Engineer: The target is the outer-membrane lipoprotein LolB: MAAVAGRAWRRLAGAAMLLALAACGTLPQPTGQPAADAFSRAGRFAITATETSDGTQQAVQGGFVWRDDGNRYQLDLTTPLGSTEARVEGQPGAAMLTRSNGTRMQAPDPDSLAEDALGSPVPVSGLRDWLRGKPGEPAPQALQSDAQGHPASFTQRGWQARLSRYDAQGPQLLVLERLEGTRRIVVRLVVDSP

The starting nanobody, numbered sequentially along its chain, is: QVQLVESGGGLVQAGGSLRLSCAASESLSGFLAIGWFRQAPGPEREFVATISIATGITYYRNSVKGRFTISRDNAKNTVYLQMNNMKPEDTAVYYCAAESLDNDLSFVGYNYWGQGTQVTVSS

The predicted pose of the binder on its target:
Amino acid sequence: MAAVAGRAWRRLAGAAMLLALAACGTLPQPTGQPAADAFSRAGRFAITATETSDGTQQAVQGGFVWRDDGNRYQLDLTTPLGSTEARVEGQPGAAMLTRSNGTRMQAPDPDSLAEDALGSPVPVSGLRDWLRGKPGEPAPQALQSDAQGHPASFTQRGWQARLSRYDAQGPQLLVLERLEGTRRIVVRLVVDSP
Amino acid sequence: QVQLVESGGGLVQAGGSLRLSCAASESLSGFLAIGWFRQAPGPEREFVATISIATGITYYRNSVKGRFTISRDNAKNTVYLQMNNMKPEDTAVYYCAAESLDNDLSFVGYNYWGQGTQVTVSS
């Protein structure tokens, strides 16, 4: 299989091998068994960093896919054109960043890896809970709920979070805000409809 | 639809004070941030001050720090700009602007703008 694909494929670059890779690449199965807490969310994001002294702003936008089997998580980050740029994956205490060029980095937590990939702080460590609309530990501060009893506004992990547009799985709009030095960082996630 | 209405502009002597108000047509809790911008006779609208609605944290252009204070009254759906020790260079049309919380990422930044109120500082 590999030998045949490797030799013949250079001539047939668009054909069977790409189809096989596409088929294999579309099997989004984590390494472990699906757990009761398994879930997946996908959508778009925007991150803005605004310099507080003069209002100048930098922004990055893209797509995301969160896959989670209850034990391990995987966050894929794509460019606005859809190309996978980076993957952050792991479990509490151990995270890995893999870039499109194959470069890999490890850290105890995913937030520093996501910042390396995106150029701005991103609270990946909180997204596991926030994408479900279930803030976990440490207990959120200033928690307010919407009319349906869903968590809607709170401070947790150094971020002010606003969650809205709940569907059966969780919020479809997440707005996260923090001040970092002289920069106001806003992270918006818009989750696709099921 | 959101409307922002500025008031409180006018003529003031250098060194004097003026307070601008921005009344929103809906609860302030629907916004991420509300701020003030100004446009002098000339090309560009410049940032003056912003308050984050959720956190209450305020941000100021360096040239107004210590002289201007942004604040809010949630019960009245109103944001204020207190301008003290005013200078001729503060002369401009002042605009209130709001950043919507409920935004689908098609637009980044301040979604809603008021009509503006003239502030003139005479020397």
């Amino acid at each position: 299989m590999a030998a045949v694909a490797g030799r013949a494929w250079r001539r047939l670059a668009g054909a069977a091998m790409l189809l096989a890779l596409a088929a294999c690449g579309t099997l989004p199965q984590p390494t472990g068994q699906p757990a009761a807490d398994a879930f997946s969310r996908a959508g778009r994001f925007a991150i803005t960093a605004t310099e507080t002294s003069d209002g100048t702003q930098q922004a990055v936008q893209g797509g995301f896919v969160w896959r989670d089997d209850g034990n391990r998580y995987q966050l894929d980050l794509t460019t606005p054109l859809g190309s996978t740029e980076a993957r952050v994956e792991g479990q509490p205490g151990a995270a890995m960043l893999t870039r499109s060029n194959g470069t890999r980095m490890q850290a105890p937590d995913p937030d520093s890896l996501a910042e390396d990939a995106l150029g701005s702080p991103v609270p990946v460590s909180g997204l596991r809970d926030w994408l479900r609309g279930k803030p976990g530990e440490p207990a959120p501060q200033a928690l307010q709920s919407d009319a349906q009893g869903h968590p809607a506004s709170f401070t947790q992990r150094g971020w002010q979070a606003r969650l809205s547009r709940y569907d059966a799985q969780g919020p479809q709009l997440l707005v996260l805000e923090r001040l970092e030095g002289t920069r106001r960082i806003v992270v918006r996630l818009v989750v696709d409809s099921p | 639809q959101v409307q922002l209405v500025e008031s409180g502009g006018g003529l003031v002597q250098a060194g004097g004070s003026l307070r601008l108000s921005c009344a929103a047509s809906e609860s302030l809790s629907g916004f991420l941030a509300i701020g003030w911008f100004r446009q002098a006779p000339g090309p560009e609208r410049e940032f003056v001050a912003t308050i984050s609605i959720a956190t209450g944290i305020t941000y100021y252009r360096n040239s107004v720090k210590g002289r201007f204070t942004i604040s809010r009254d949630n019960a009245k759906n109103t944001v204020y700009l207190q301008m003290n020790n005013m200078k001729p260079e503060d002369t401009a049309v002042y605009y209130c602007a709001a950043e919507s919380l409920d935004n689908d990422l098609s637009f980044v930044g301040y979604n809603y703008w008021g009509q503006g109120t003239q502030v003139t500082v005479s020397s």

Every structure and outcome we discuss is a computational prediction, and none comes from an assay.

The first round is F31Y/D104G in the binder. What happens?

Analyst: F31 in CDR1 grazes target R162, and D104 in CDR3 makes a backbone hydrogen bond to target R44. Predicted binding is greatly reduced, and no reliable pose emerges. Glycine may loosen CDR3, but the two changes cannot be separated.

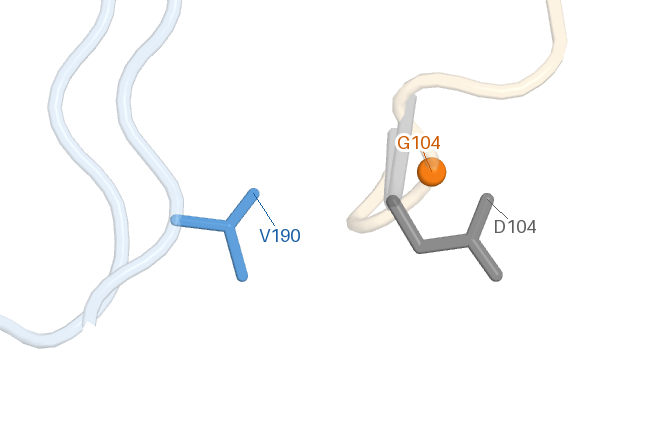
D104G is shown near target V190, with the old side chain in gray, the new residue in orange and the target in blue. Throughout, dashed lines are the polar contacts of just the one model drawn; only those that persist from model to model count as bonds in the text.

Engineer: What about Y59H/D102L/L105F?

Analyst: Y59 in CDR2 rests on target T52, L179 and R184, while D102 forms a salt bridge with target R165. L105 nestles among target R44, F45, A46, R188 and V190, with a backbone hydrogen bond to Q61. The variant scores far below the parent sequence and cannot be placed with confidence. Removing the charge that pairs with R165 is one possible cause.

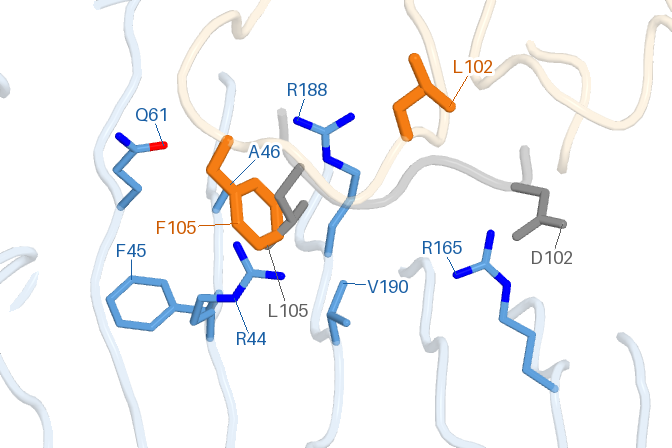
L105F and D102L are shown with target R44, F45, A46, R165 and V190.

Engineer: And L105Y alone, in that same patch?

Analyst: Predicted affinity decreases sharply. Tyrosine keeps only target R44 and V190, and binder D104 trades its bond to R44 for a salt bridge with target R165. The larger, more polar ring probably cannot settle where leucine does.

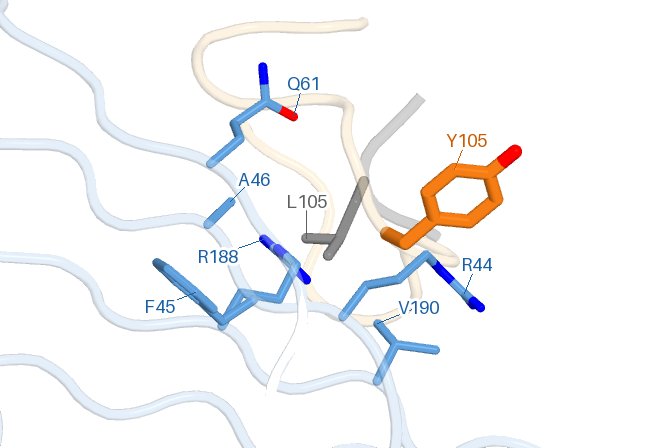
L105Y is shown among target R44, F45, A46, Q61, R188 and V190.

Engineer: How does D104E fare?

Analyst: The aspartate has that backbone bond to target R44, and with glutamate the design ranks lower. E104 lies against target R165 and V190 and forms a salt bridge with R165. Binder N103 gains a backbone bond to target R188, but L105 loses its packing there. The new charge pair may come at the cost of shifting the loop.

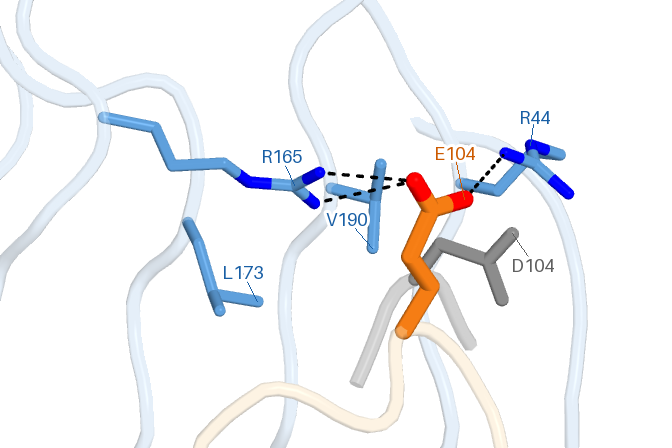
D104E is shown with target R44, R165, L173 and V190, with the old binder laid onto the new pose.

Engineer: What does N103Q do?

Analyst: N103 only skims target R165, L173, R188 and V190. Predicted binding is improved, so this becomes the parent sequence. Q103 packs against R188, although binder D104 loses its bond to target R44. The extra methylene likely supplies the reach that asparagine lacks.

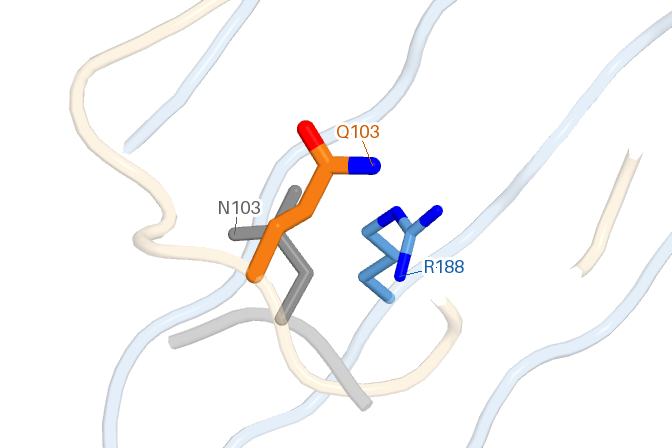
N103Q is shown beside target R188.

Engineer: Next is A54G/T55I, in CDR2.

Analyst: A54 sits against target Q160 and R162, and T55 against Q160. The pair scores above the parent sequence and is carried forward. G54 makes little contact, but I55 spreads across target Q160, E177, R178 and L179, and binder I57 now meets L179 too. Broader nonpolar packing on these strands plausibly helps, though neither change is tested alone.

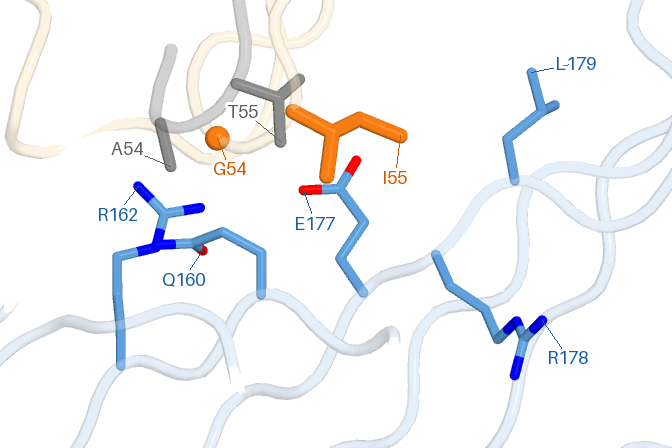
T55I and A54G are shown with target Q160, R162, E177, R178 and L179.

Engineer: What comes of F31M/L32H?

Analyst: F31 brushes target R162, and L32 lies on target V175, E177 and V186. This round is predicted to diminish binding greatly, leaving no dependable pose. A polar histidine may suit the two valines poorly, but the methionine could also contribute.

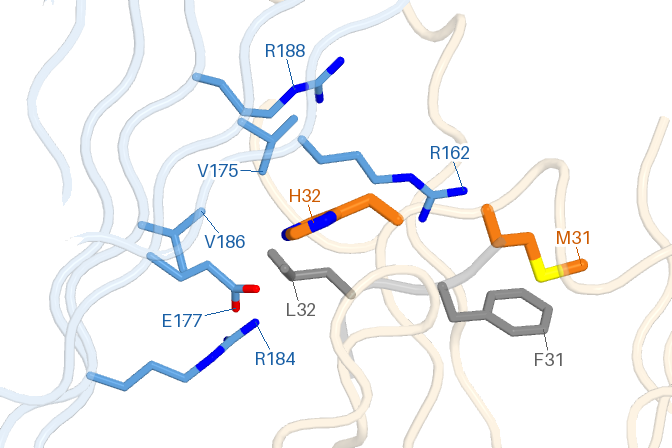
L32H and F31M are shown near target R162, V175, E177 and V186.

Engineer: And G54T/I57M/L105F?

Analyst: G54 hardly reaches target Q160, R162 and E177, I57 touches target L179, and L105 fills its usual patch. Predicted affinity decreases. T54 meets R162 and M57 adds target R184, but binder I55 loses target R178 and L179. F105 gives up target R188 and the bond to Q61. Disturbed packing in either loop could outweigh the additions.

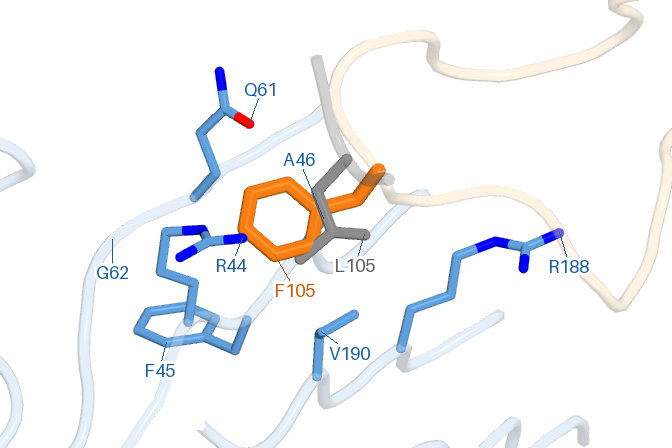
L105F is shown among target R44, F45, A46, Q61, R188 and V190.

Engineer: How about L32V/A33S/S106D?

Analyst: L32 covers target V175, E177 and V186, A33 grazes target R184, and S106 has no steady partner. The combination ranks higher and becomes the parent sequence. V32 keeps just V186, S33 stays marginal, and D106 forms a salt bridge with target R44. Binder F31 gains a backbone bond to target R162, Y59 a hydrogen bond to target R184, and V108 contact with target A46. The acid suits this arginine-rich face, and the smaller valine may let neighboring residues settle.

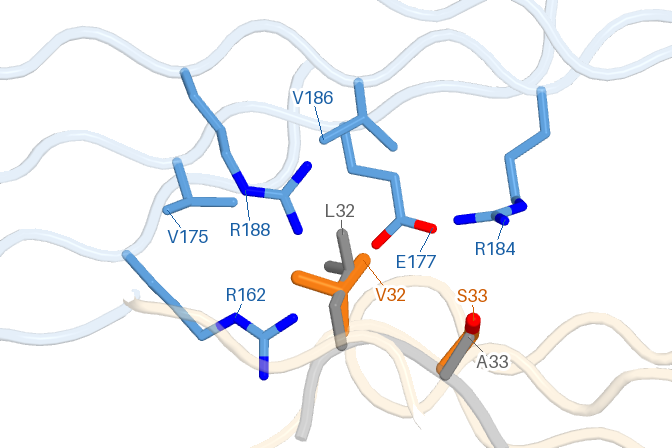
L32V and A33S are shown with target V175, E177, R184 and V186.

Engineer: What happens with V32L, which restores the leucine?

Analyst: V32 contacts only target V186, and replacing it reduces predicted binding. Leucine regains target V175, while binder V108 loses target A46. This isolates valine as the preferred residue here, perhaps because extra bulk alters how CDR3 sits.

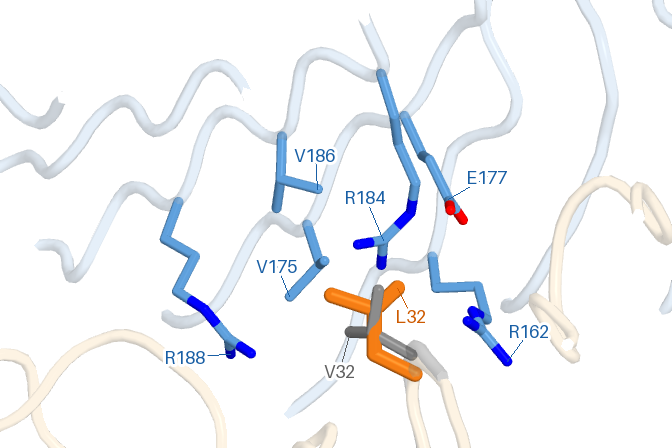
V32L is shown near target V175, E177 and V186.

Engineer: The next round is S29R/Y59D.

Analyst: S29 lightly touches target R162, while Y59 leans on target T52 and hydrogen-bonds to R184. The variant scores below the parent sequence. R29 finds a hydrogen bond to target Q144, and framework F47 meets target S53. However, D59 keeps only T52, and binder I55 loses target L179. Aspartate may be too short to reach R184 despite its complementary charge, though its effect is not isolated.

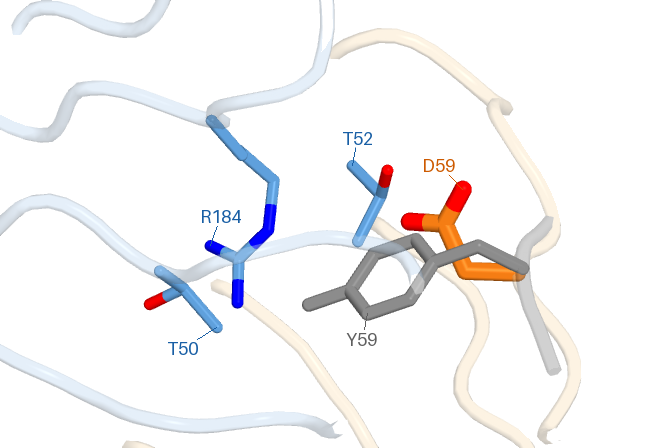
Y59D is shown with target T50, T52 and R184.

Engineer: What about V32R/S100Y/Q103E?

Analyst: V32 touches target V186, S100 makes a backbone bond to target R188, and Q103 packs against that same arginine. The design ranks far lower, with no trustworthy pose. Arginine at 32 would bring bulk and positive charge near several target arginines, but any of the changes could be responsible.

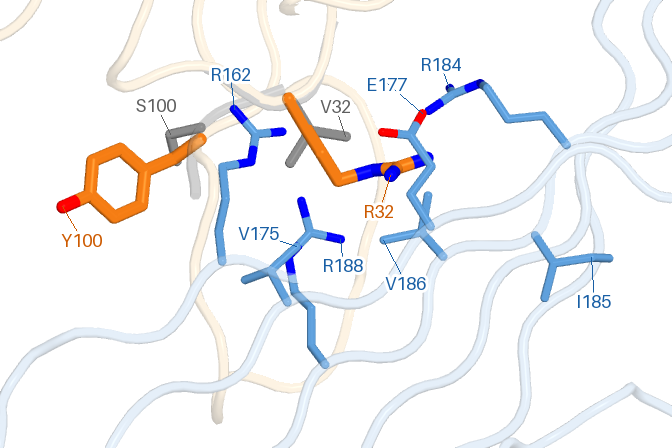
V32R and S100Y are laid onto the earlier design's pose, near target V175, V186 and R188.

Engineer: And E99R by itself?

Analyst: E99 in CDR3 forms a salt bridge with target R184. Predicted affinity decreases steeply, and the binding pose becomes uncertain. The charge reversal most likely turns attraction into repulsion.

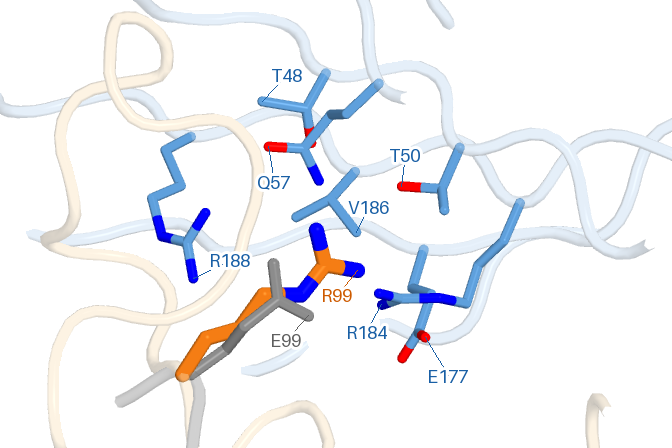
E99R is laid onto the earlier design's pose, near target T48, T50, R184 and V186.

Engineer: Where does V32H/Y59L land?

Analyst: V32 rests on target V186, and Y59 engages target T52 and R184. Predicted binding is strongly reduced. H32 adds target V175 and E177, hydrogen-bonding to the latter, while L59 touches T52 and R184 without tyrosine's hydrogen bond. Binder S29 and I57 gain contacts, but I55 loses target E177 and L179, and V108 loses target A46. That last loss echoes V32L, again suggesting that bulk at 32 disrupts packing elsewhere.

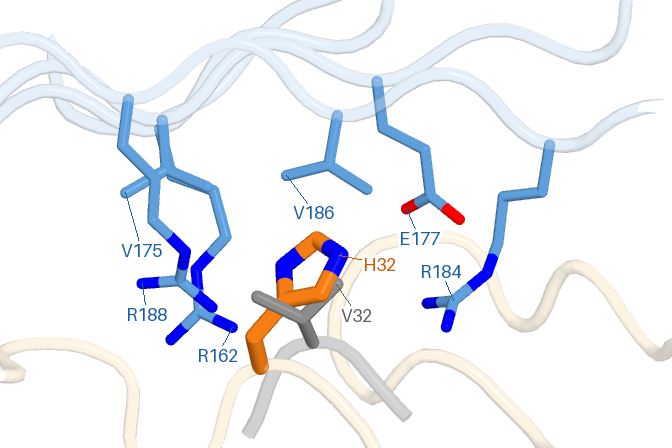
V32H is shown with target V175, E177 and V186.

Engineer: What does S52N do?

Analyst: S52 in CDR2 hydrogen-bonds to target E177. The change is predicted to diminish binding. Asparagine keeps that bond and adds contact with target R184, but binder V32 comes away from target V186. The space probably favors a smaller side chain.

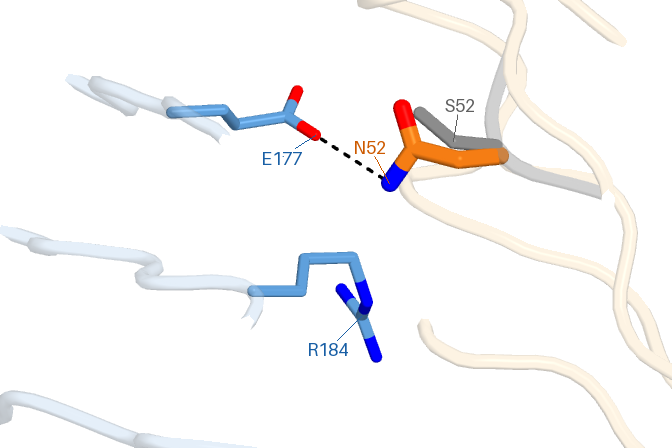
S52N is shown beside target E177 and R184.

Engineer: And S29Y?

Analyst: S29 has only a glancing contact with target R162. Predicted binding is essentially unchanged, so the parent sequence stays. Y29 makes a backbone hydrogen bond to R162, but the ring appears to find nothing to pack against.

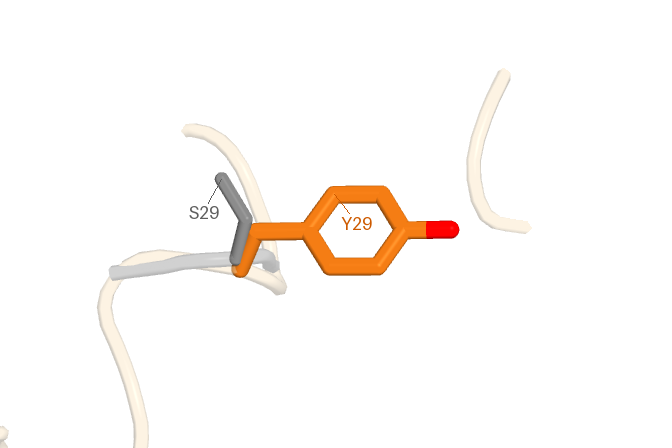
S29Y is shown with no target residue close enough to be drawn.

Engineer: How does S52D/L105Y/Y110F fare?

Analyst: S52 bonds to target E177, L105 occupies the patch around target F45 and V190, and Y110 skims target R184. The variant scores far below the parent sequence and has no reliable pose. L105Y is already strongly unfavorable alone in an earlier round, and D52 may also repel E177. The effect of Y110F is unknown.

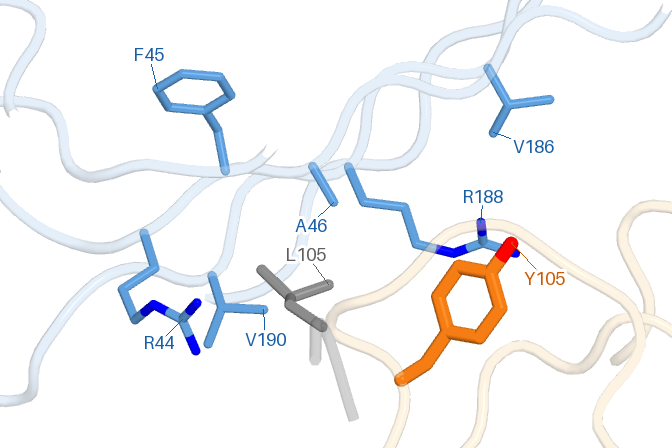
L105Y is laid onto the earlier design's pose, among target R44, F45, A46, R188 and V190.

Engineer: Which design ranks highest overall?

Analyst: The one carrying L32V/A33S/A54G/T55I/N103Q/S106D. Its predicted binding is far better than that of the starting nanobody, and its interface is modelled with confidence.

Its sequence is: QVQLVESGGGLVQAGGSLRLSCAASESLSGFVSIGWFRQAPGPEREFVATISIGIGITYYRNSVKGRFTISRDNAKNTVYLQMNNMKPEDTAVYYCAAESLDQDLDFVGYNYWGQGTQVTVSS

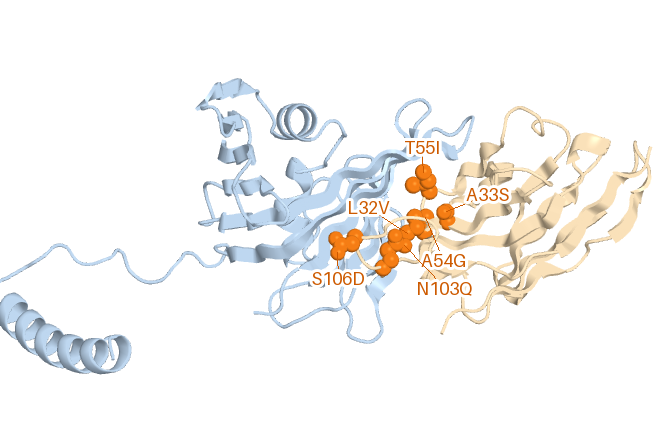
The whole final complex shows the target in pale blue and the binder in pale orange, with side chains that differ from the start as orange spheres.

Engineer: So what does this target want from a binder?

Analyst: The predictions favor acids in CDR3 facing the target's arginines: E99 with R184, D102 with R165 and D106 with R44. The same loop holds target R188 through backbone bonds from S100 and L101 and packing from glutamine at 103. Leucine is favored at 105, against target R44, F45, A46, R188 and V190, with V108 nearby on target A46 and T48.

In the other loops, they favor a compact valine at 32 on target V186 and a small serine at 52 bonding to target E177. Isoleucines at 55 and 57 cover target L179, and tyrosine at 59 reaches target T52 and R184, although the evidence for those three comes only from combined changes.

The predictions argue against positive charge at 99, aromatic rings at 105 (especially tyrosine), a longer acid at 104 and extra bulk at 32 or 52. Several variants gain a local contact yet rank lower, so each new contact needs weighing against the packing it may displace.